# A nanobody against BolA-like protein 3

The surface this nanobody covers on BolA-like protein 3 combines a helical face, a short loop and the edge of a neighboring strand. It offers hydrophobic side chains alongside backbone groups free to form hydrogen bonds.

Target sequence: MSTSCTCIGCISPLQRCLSTQTDGEVRIAKVLREKFPSASSLKVTDISGGCGAMYEIHIESSEFQGKKTVQQHQLVNQALKEEIQGMHGLRIFTGVPNQ

Starting nanobody: QVQLQESGGGLVQAGGSLRLSCAASGSIYRIDYMGWYRQAPGKEREFVAGIIYFGITKYADSVKGRFTISRDNAKNTVYLQMNSLKPEDTAVYYCAVRASENEFYYGMGPRGMDYWGQGTQVTVSS

Predicted starting complex, target first:
């Protein structure tokens, strides 16, 4: 793994880029990108110190337009149905790009 | 406020079965996660089983294959079917929920729970 920080995929322009993503973060992000190809923003963070036990997800997609928050969360949960089996916890924030 | 009421505990012989219920009432937008936890005398409260609003279930290794969690979203009620009970399952069983307002969240640890029931005693005799 590279020791240098590469600022790719940062959600906030004011937030400094952290180190390289874990394998779990990459895998989950790949699944979400495939299931939500129109996502305008996607960030997956291992919040368990790199152990792969807990993840926080921020996703903005036009596919959420006109849907209630519970419907948006359901779409994300269904997209990750298999990956969730290996998690001890999950936090999801959804949004619509023009808001 | 959300109030939780457990029922279904009792005394049972080893190898027997019990079914616990926990009904949530009050001002409820959405209960993202409902879980069962247990505490034996002299021990810390431990996770038993949990169910996410959309139906995904999780179990502690010690109860896999013997316990089944389910929920009825229309009644805001979670159930724990406990089969093949062992004396080691003796404990006070607590229902806990994580209620959501904006984000979806679940965690298997007890620290993240918003509301707890009062507990129901399960005693398994040998």
């Amino acid at each position: 793994m590279s020791t240098s920080c590469t600022c790719i995929g940062c959600i906030s322009p004011l937030q400094r880029c952290l180190s390289t993503q874990t394998d779990g973060e990459v895998r989950i992000a790949k699944v979400l990108r495939e299931k939500f190809p129109s996502a305008s923003s996607l960030k997956v963070t291992d919040i368990s110190g790199g152990c792969g036990a807990m993840y926080e997800i921020h996703i903005e997609s036009s596919e959420f337009q006109g849907k209630k928050t519970v419907q948006q969360h359901q779409l994300v949960n269904q997209a990750l149905k298999e990956e969730i089996q290996g998690m001890h916890g999950l936090r999801i924030f959804t949004g619509v790009p023009n808001q | 406020q959300v109030q939780l009421q457990e029922s279904g505990g009792g005394l049972v012989q080893a190898g027997g079965s019990l079914r616990l219920s926990c009904a949530a009432s009050g001002s409820i937008y959405r209960i993202d996660y409902m879980g069962w936890y247990r505490q034996a005398p002299g021990k810390e409260r431990e996770f038993v089983a949990g169910i996410i609003y959309f139906g995904i279930t999780k179990y502690a290794d010690s109860v896999k294959g013997r316990f089944t969690i389910s929920r009825d979203n229309a009644k805001n009620t979670v159930y724990l079917q406990m089969n093949s009970l062992k004396p080691e399952d003796t404990a006070v069983y607590y229902c806990a929920v994580r209620a959501s307002e904006n984000e979806f969240y679940y965690g298997m640890g007890p620290r993240g729970m918003d509301y707890w029931g009062q507990g129901t005693q399960v005693t398994v005799s040998s």

Numbering runs sequentially along each chain, without an antibody numbering scheme. All structures and outcomes here are computed, and no binding has been measured.

The nanobody's CDR1 and CDR2 loops meet the helical face, while CDR3 runs along the strand. Each mutant is made from, and compared with, the current lead, which at first is the starting design.

## T57R

What happens when the binder's Thr57, a CDR2 residue that only grazes target Gln85, becomes arginine?

The mutant ties with the current lead in silico and is set aside. Arg57 also just grazes Gln85, so its length and charge apparently find no use.

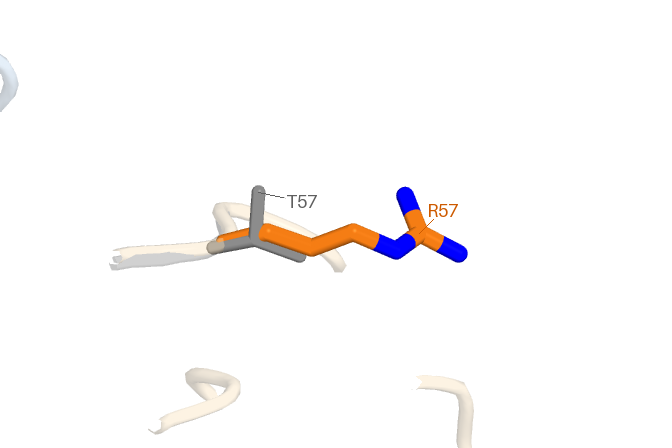
T57R in close-up, with the old side chain gray and the new one orange; target residues, blue in these views, are too distant to be drawn here. Only one of the repeated predictions is pictured each time, with dashes for its possible hydrogen bonds; the text counts only contacts that most of the models share.

## I56L + G107Y

Binder Ile56 in CDR2 rests against target Ile84, and Gly107 in CDR3 skims target His88 and Gly89. How do leucine and tyrosine fare in their places?

In silico the pair is about level with the current lead, which stays. Leu56 keeps the Ile84 contact, and Tyr107 reaches target Met54 and His88 without evident net benefit.

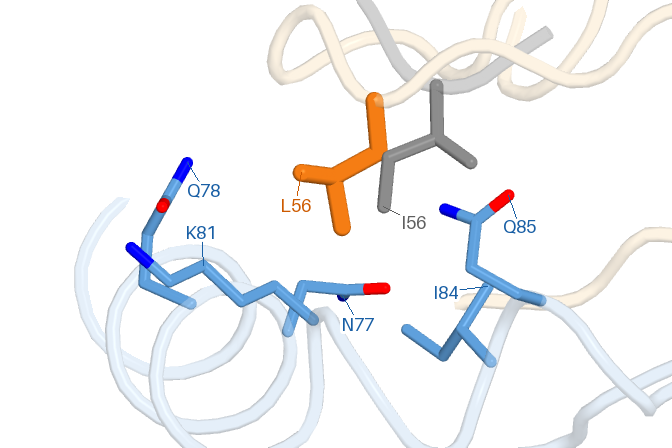
I56L beside target Asn77, Lys81, Ile84 and Gln85.

## Y29F

Does it matter if CDR1's Tyr29, lightly touching target Val70, loses its hydroxyl?

Performance in silico is essentially unchanged, and the mutation is not kept. Phe29 makes no consistent contact with the target, suggesting that the original touch contributes little.

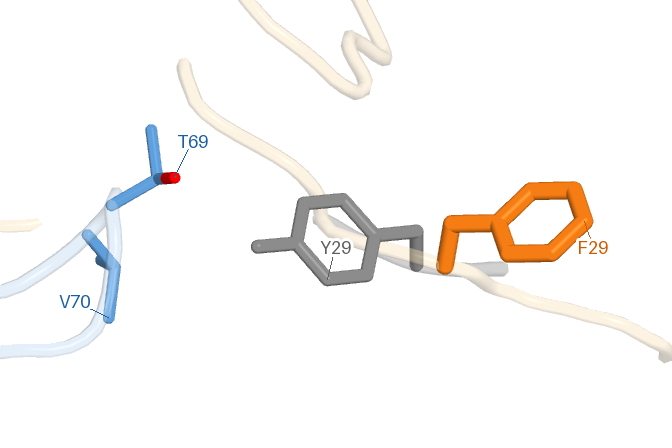
Y29F near target Thr69 and Val70.

## Y105T + Y106K

In CDR3, Tyr105 lies against target Arg91, while Tyr106 covers target Gly89 and Leu90 and shares a backbone hydrogen bond with the latter. What follows from substituting threonine and lysine?

The mutant underperforms in silico and cannot be placed reliably on the target. Losing both rings probably strips cover from the strand, and lysine adds a positive charge near Arg91, but the two effects cannot be separated.

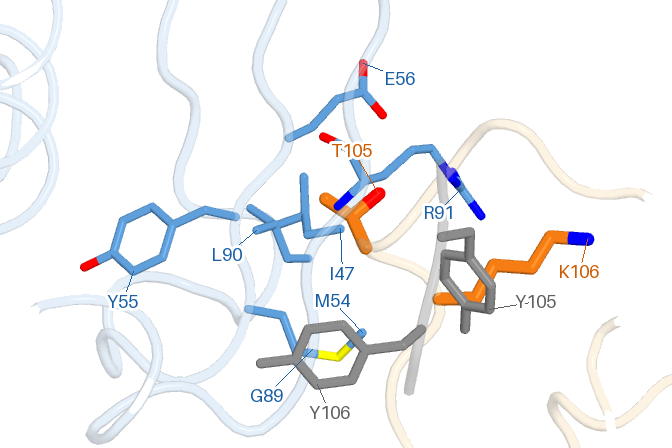
Y105T + Y106K overlaid on the earlier design's pose, near target Met54, Gly89, Leu90 and Arg91.

## I56T

How does threonine do in place of the binder's Ile56, which leans on target Ile84?

It underperforms in silico, leaving the binding mode uncertain. Threonine is branched like isoleucine but smaller and polar. Since leucine is tolerated in the earlier double mutant, the position seems to need hydrophobic bulk more than one exact shape.

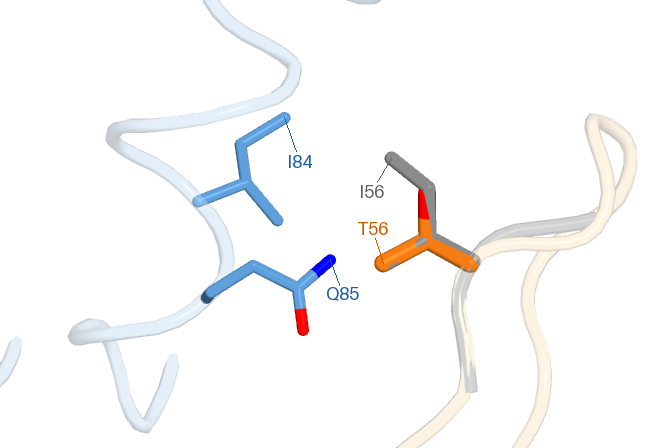
I56T overlaid on the earlier design's pose, beside target Ile84 and Gln85.

## Y53V

Tyr53 of CDR2 brushes target Val70. What comes of swapping its ring for valine?

The mutant and the current lead come out roughly even in silico, so tyrosine stays. Val53 has no lasting target contact, which implies that this ring is dispensable.

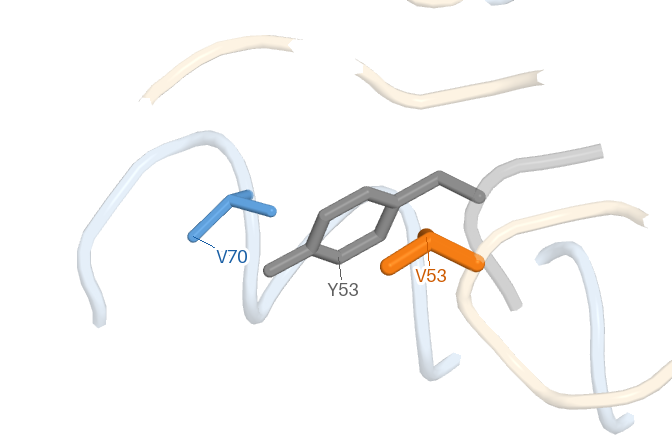
Y53V near target Val70.

## F104D + M108I

CDR3's Phe104 sits against target His73, Asn77 and Ile92, with a backbone hydrogen bond to Ile92. Met108 touches target His88 and bonds to it backbone to backbone. What do aspartate and isoleucine do here?

Together they underperform in silico, and no dependable pose emerges. Burying a charge where a ring joins helix and strand is plausibly costly, though Ile108 may also contribute.

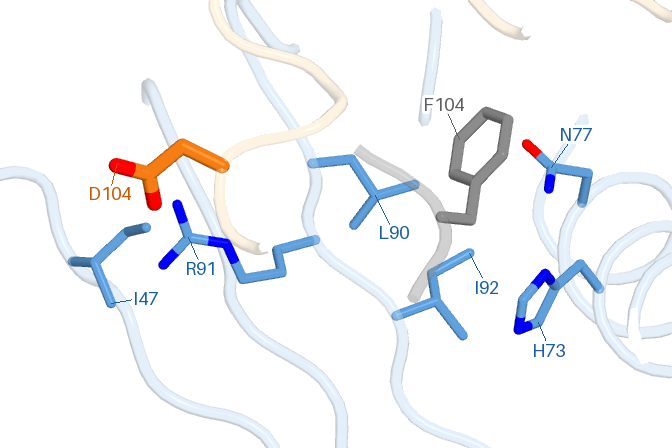
F104D overlaid on the earlier design's pose, among target His73, Asn77, Leu90 and Ile92.

## F104V

What if binder Phe104 alone becomes valine, a smaller hydrophobic residue facing target His73, Asn77 and Ile92?

This mutant underperforms the current lead in silico, with no clear docking position. Hydrophobicity alone seems insufficient, likely because valine cannot fill the space the ring occupies.

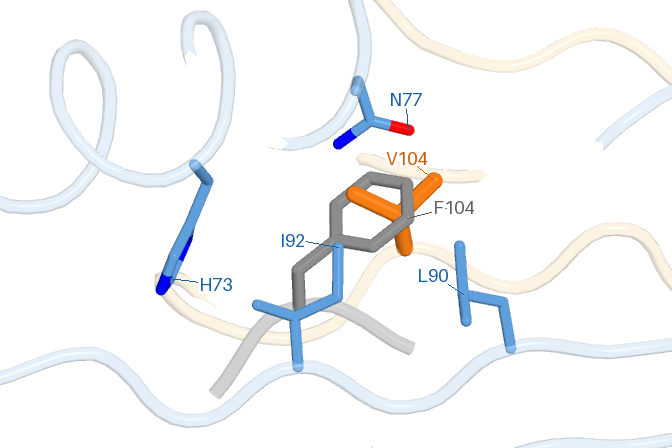
F104V overlaid on the earlier design's pose, among target His73, Asn77, Leu90 and Ile92.

## N102L + Y106M

Asn102 in CDR3 has only glancing contact with target Thr69 and His73, whereas Tyr106 lies over target Gly89 and Leu90. How does a leucine and methionine pairing compare?

It underperforms in silico, and its placement is unresolved. A flexible methionine may cover the strand less well than a flat ring, although Leu102 could equally be responsible.

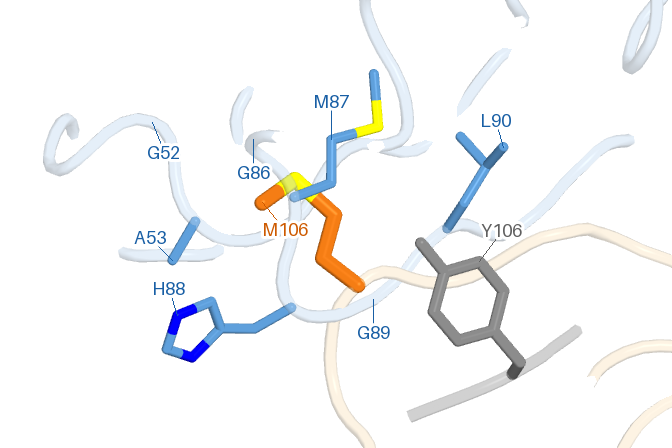
Y106M overlaid on the earlier design's pose, near target Met87, His88, Gly89 and Leu90.

## F54Y + Y106V

CDR2's Phe54 spreads across target Val70, His73, Gln74 and Asn77. What results when it gains a hydroxyl and Tyr106, over target Gly89 and Leu90, becomes valine?

The combination underperforms in silico and yields no trustworthy complex. The hydroxyl might crowd the helix, or valine might leave a gap at the strand; neither is tested alone.

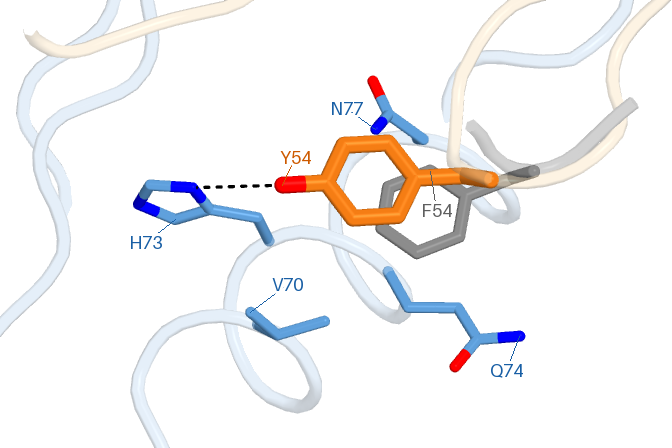
F54Y against target Val70, His73, Gln74 and Asn77.

## Y53F + F104T

Binder Tyr53 is at the fringe of target Val70, and Phe104 nestles among target His73, Asn77 and Ile92. What is the effect of phenylalanine at 53 with threonine at 104?

The mutant underperforms in silico, without a convincing pose. Thr104 is the likelier cause, since valine alone is tolerated at 53 but is harmful at 104.

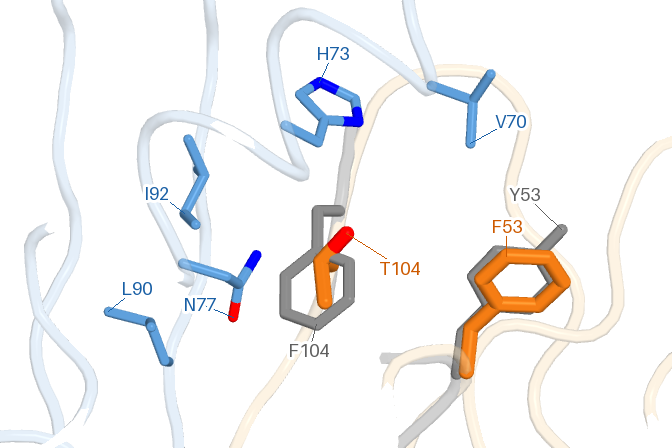
Y53F + F104T overlaid on the earlier design's pose, near target Val70, His73, Asn77 and Ile92.

## I52S

Ile52 in CDR2 only just reaches target Ile84. How does serine compare?

Serine underperforms in silico, and the nanobody's position becomes uncertain. So faint a contact does not explain the result. Ile52 may instead support the shape of the binder's own loops.

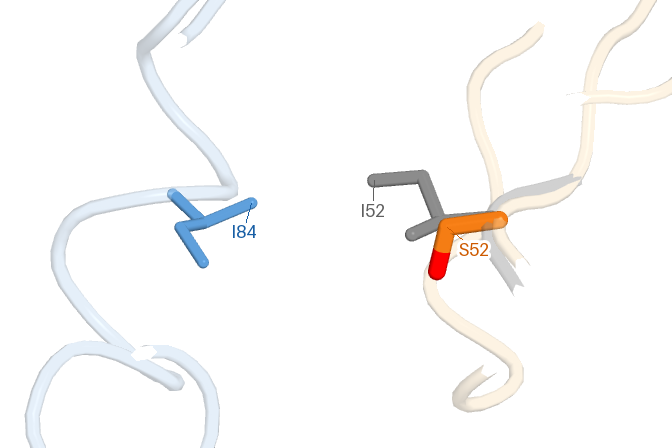
I52S overlaid on the earlier design's pose, near target Ile84.

## I52L + Y105L

What happens with leucine at both binder Ile52, at the margin of target Ile84, and Tyr105, alongside target Arg91?

The double mutant underperforms in silico, with no reliable arrangement on the target. Altered branching at 52 could disturb loop support, and leucine at 105 offers arginine no aromatic face. Either could account for the loss.

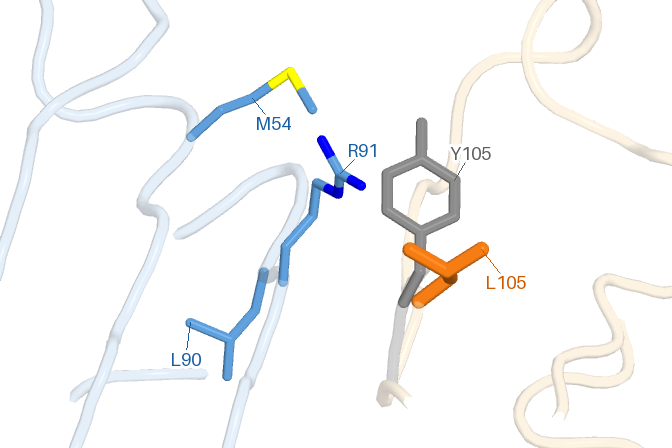
Y105L near target Met54, Leu90 and Arg91.

## T57M

Binder Thr57 sits just within reach of target Gln85. Does methionine change anything?

The mutant roughly matches the current lead in silico and is not adopted. Met57 holds no persistent target contact. With arginine also neutral, this side chain probably points away from the interface.

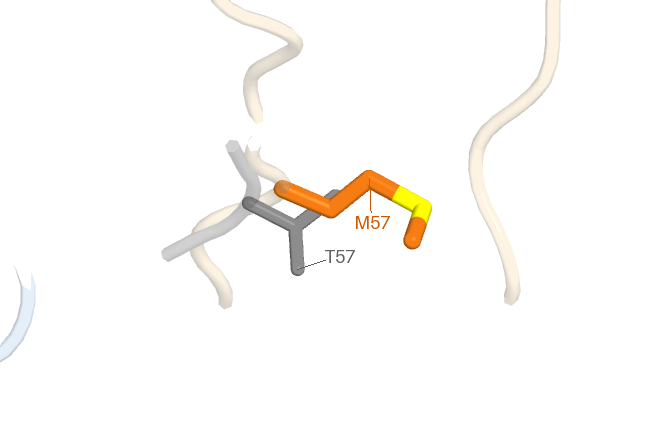
T57M, with no target residue near enough to draw.

## K58Q + G107E

CDR2's Lys58 hydrogen-bonds to the backbone of target Ile84, Gln85 and Met87, while Gly107 skims target His88 and Gly89. How do glutamine and glutamate fare?

The pair outperforms the starting design in silico and becomes the current lead. Gln58 keeps the bonds to Ile84 and Met87, Glu107 settles against target Met54, and binder Ile56 gains contact with target Asn77.

A neutral amide may satisfy that backbone at less cost than a partly buried charge. Neither mutation can take sole credit, and Tyr107 reaches Met54 in an earlier mutant without an overall gain.

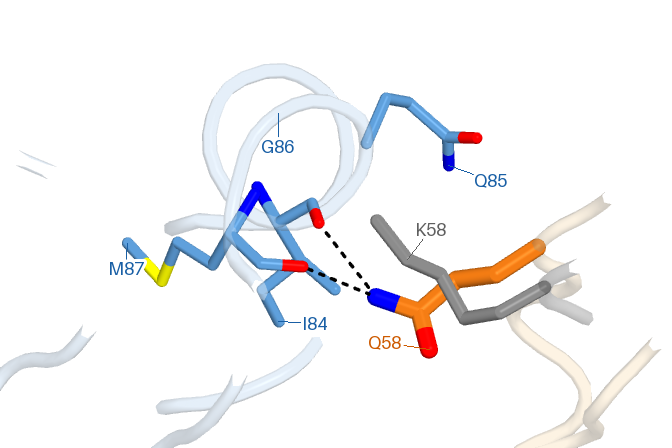
K58Q beside target Ile84, Gln85, Gly86 and Met87.

## Y106F

Binder Tyr106 covers target Gly89 and Leu90 and is backbone-bonded to Leu90. What does removing just its hydroxyl do?

The mutant outperforms the current lead in silico by a wide margin and takes its place. Phe106 preserves those interactions and adds target Ile84, suggesting that a fully nonpolar ring fits better in this hydrophobic corner.

Elsewhere, binder Ile56 trades target Asn77 for Gln85, Tyr53 slips off target Val70, and binder Arg98 comes near the like-charged target Arg91.

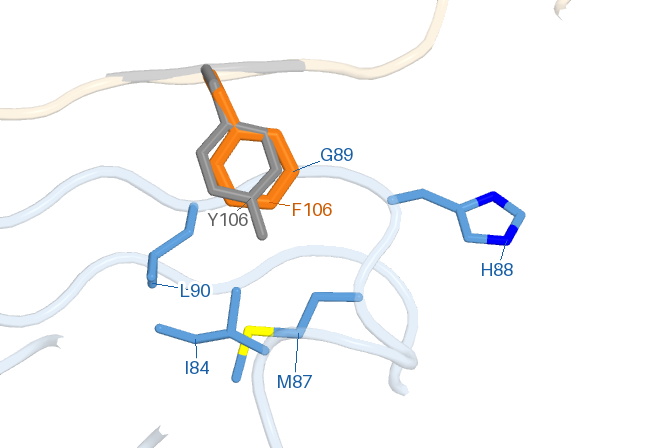
Y106F among target Ile84, Met87, Gly89 and Leu90.

## F104Y

What about adding a hydroxyl to binder Phe104, whose ring meets target His73, Asn77 and Ile92?

The mutant heavily underperforms in silico, has no credible pose and is dropped. The site probably lacks room or a bonding partner for the hydroxyl. Taken with the smaller replacements, this points to a close fit around phenylalanine.

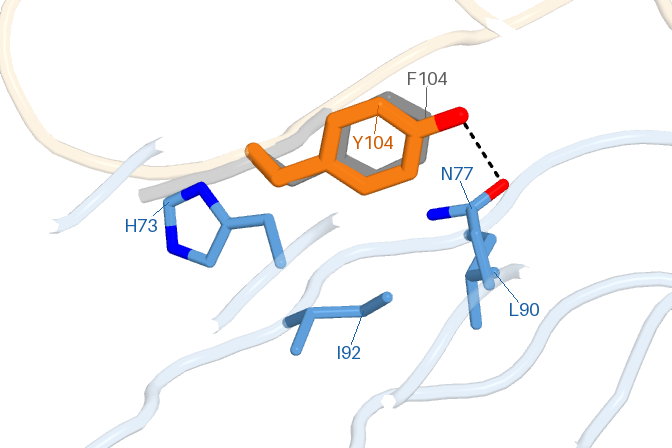
F104Y among target His73, Asn77, Leu90 and Ile92.

## G109H

Gly109 in CDR3 has no regular contact with the target. What follows when it becomes histidine?

This mutant outperforms the current lead in silico and is carried forward. His109 stays clear of the target too, so direct contact does not explain the gain; replacing glycine may restrain the loop. Binder Ile56 returns from target Gln85 to Asn77, and binder Arg98 no longer sits close to target Arg91.

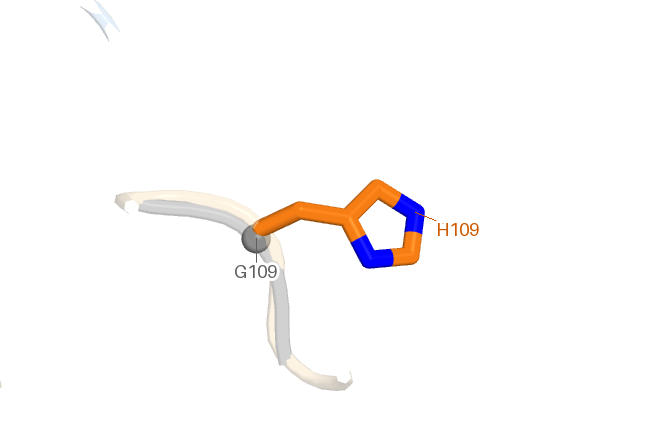
G109H, with no target residue close enough to appear.

## The resulting design

The best design overall carries K58Q + Y106F + G107E + G109H. It far outperforms the starting nanobody in silico, and its interface is predicted with confidence.

Final nanobody: QVQLQESGGGLVQAGGSLRLSCAASGSIYRIDYMGWYRQAPGKEREFVAGIIYFGITQYADSVKGRFTISRDNAKNTVYLQMNSLKPEDTAVYYCAVRASENEFYFEMHPRGMDYWGQGTQVTVSS

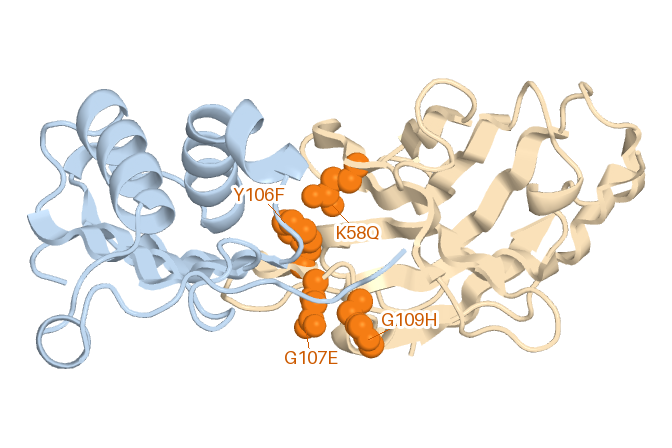
The whole final complex, with the target pale blue, the binder pale orange and the side chains that differ from the start as orange spheres.

## What does this target want from a binder?

The predictions favor plain phenylalanine rings at binder positions 104 and 106. Phe104 bridges target His73, Asn77 and Ile92, while Phe106 meets Ile84, Met87, Gly89 and Leu90. Backbone hydrogen bonds from binder residues 104, 106 and 108 to target Ile92, Leu90 and His88 align CDR3 with the strand. Beside them, binder Tyr105 lies against target Arg91, and Glu103 forms a salt bridge with it.

On the helical face, the modelled interface uses binder Phe54, Arg30 hydrogen-bonded to target His73, and a sizable hydrophobic residue at 56 against target Ile84. Gln58, bonding to the target backbone, is favored together with Glu107 against target Met54. Histidine is preferred to glycine at 109, apparently for indirect reasons.

The predictions argue against shrinking Phe104, putting a hydroxyl on the ring at 104 or 106, or placing small polar residues at 52 and 56. Nonaromatic residues at 105 and 106 also look unfavorable, though that evidence comes only from double mutants. Positions 29, 53 and 57 tolerate the single mutations tried but show no predicted gain from them.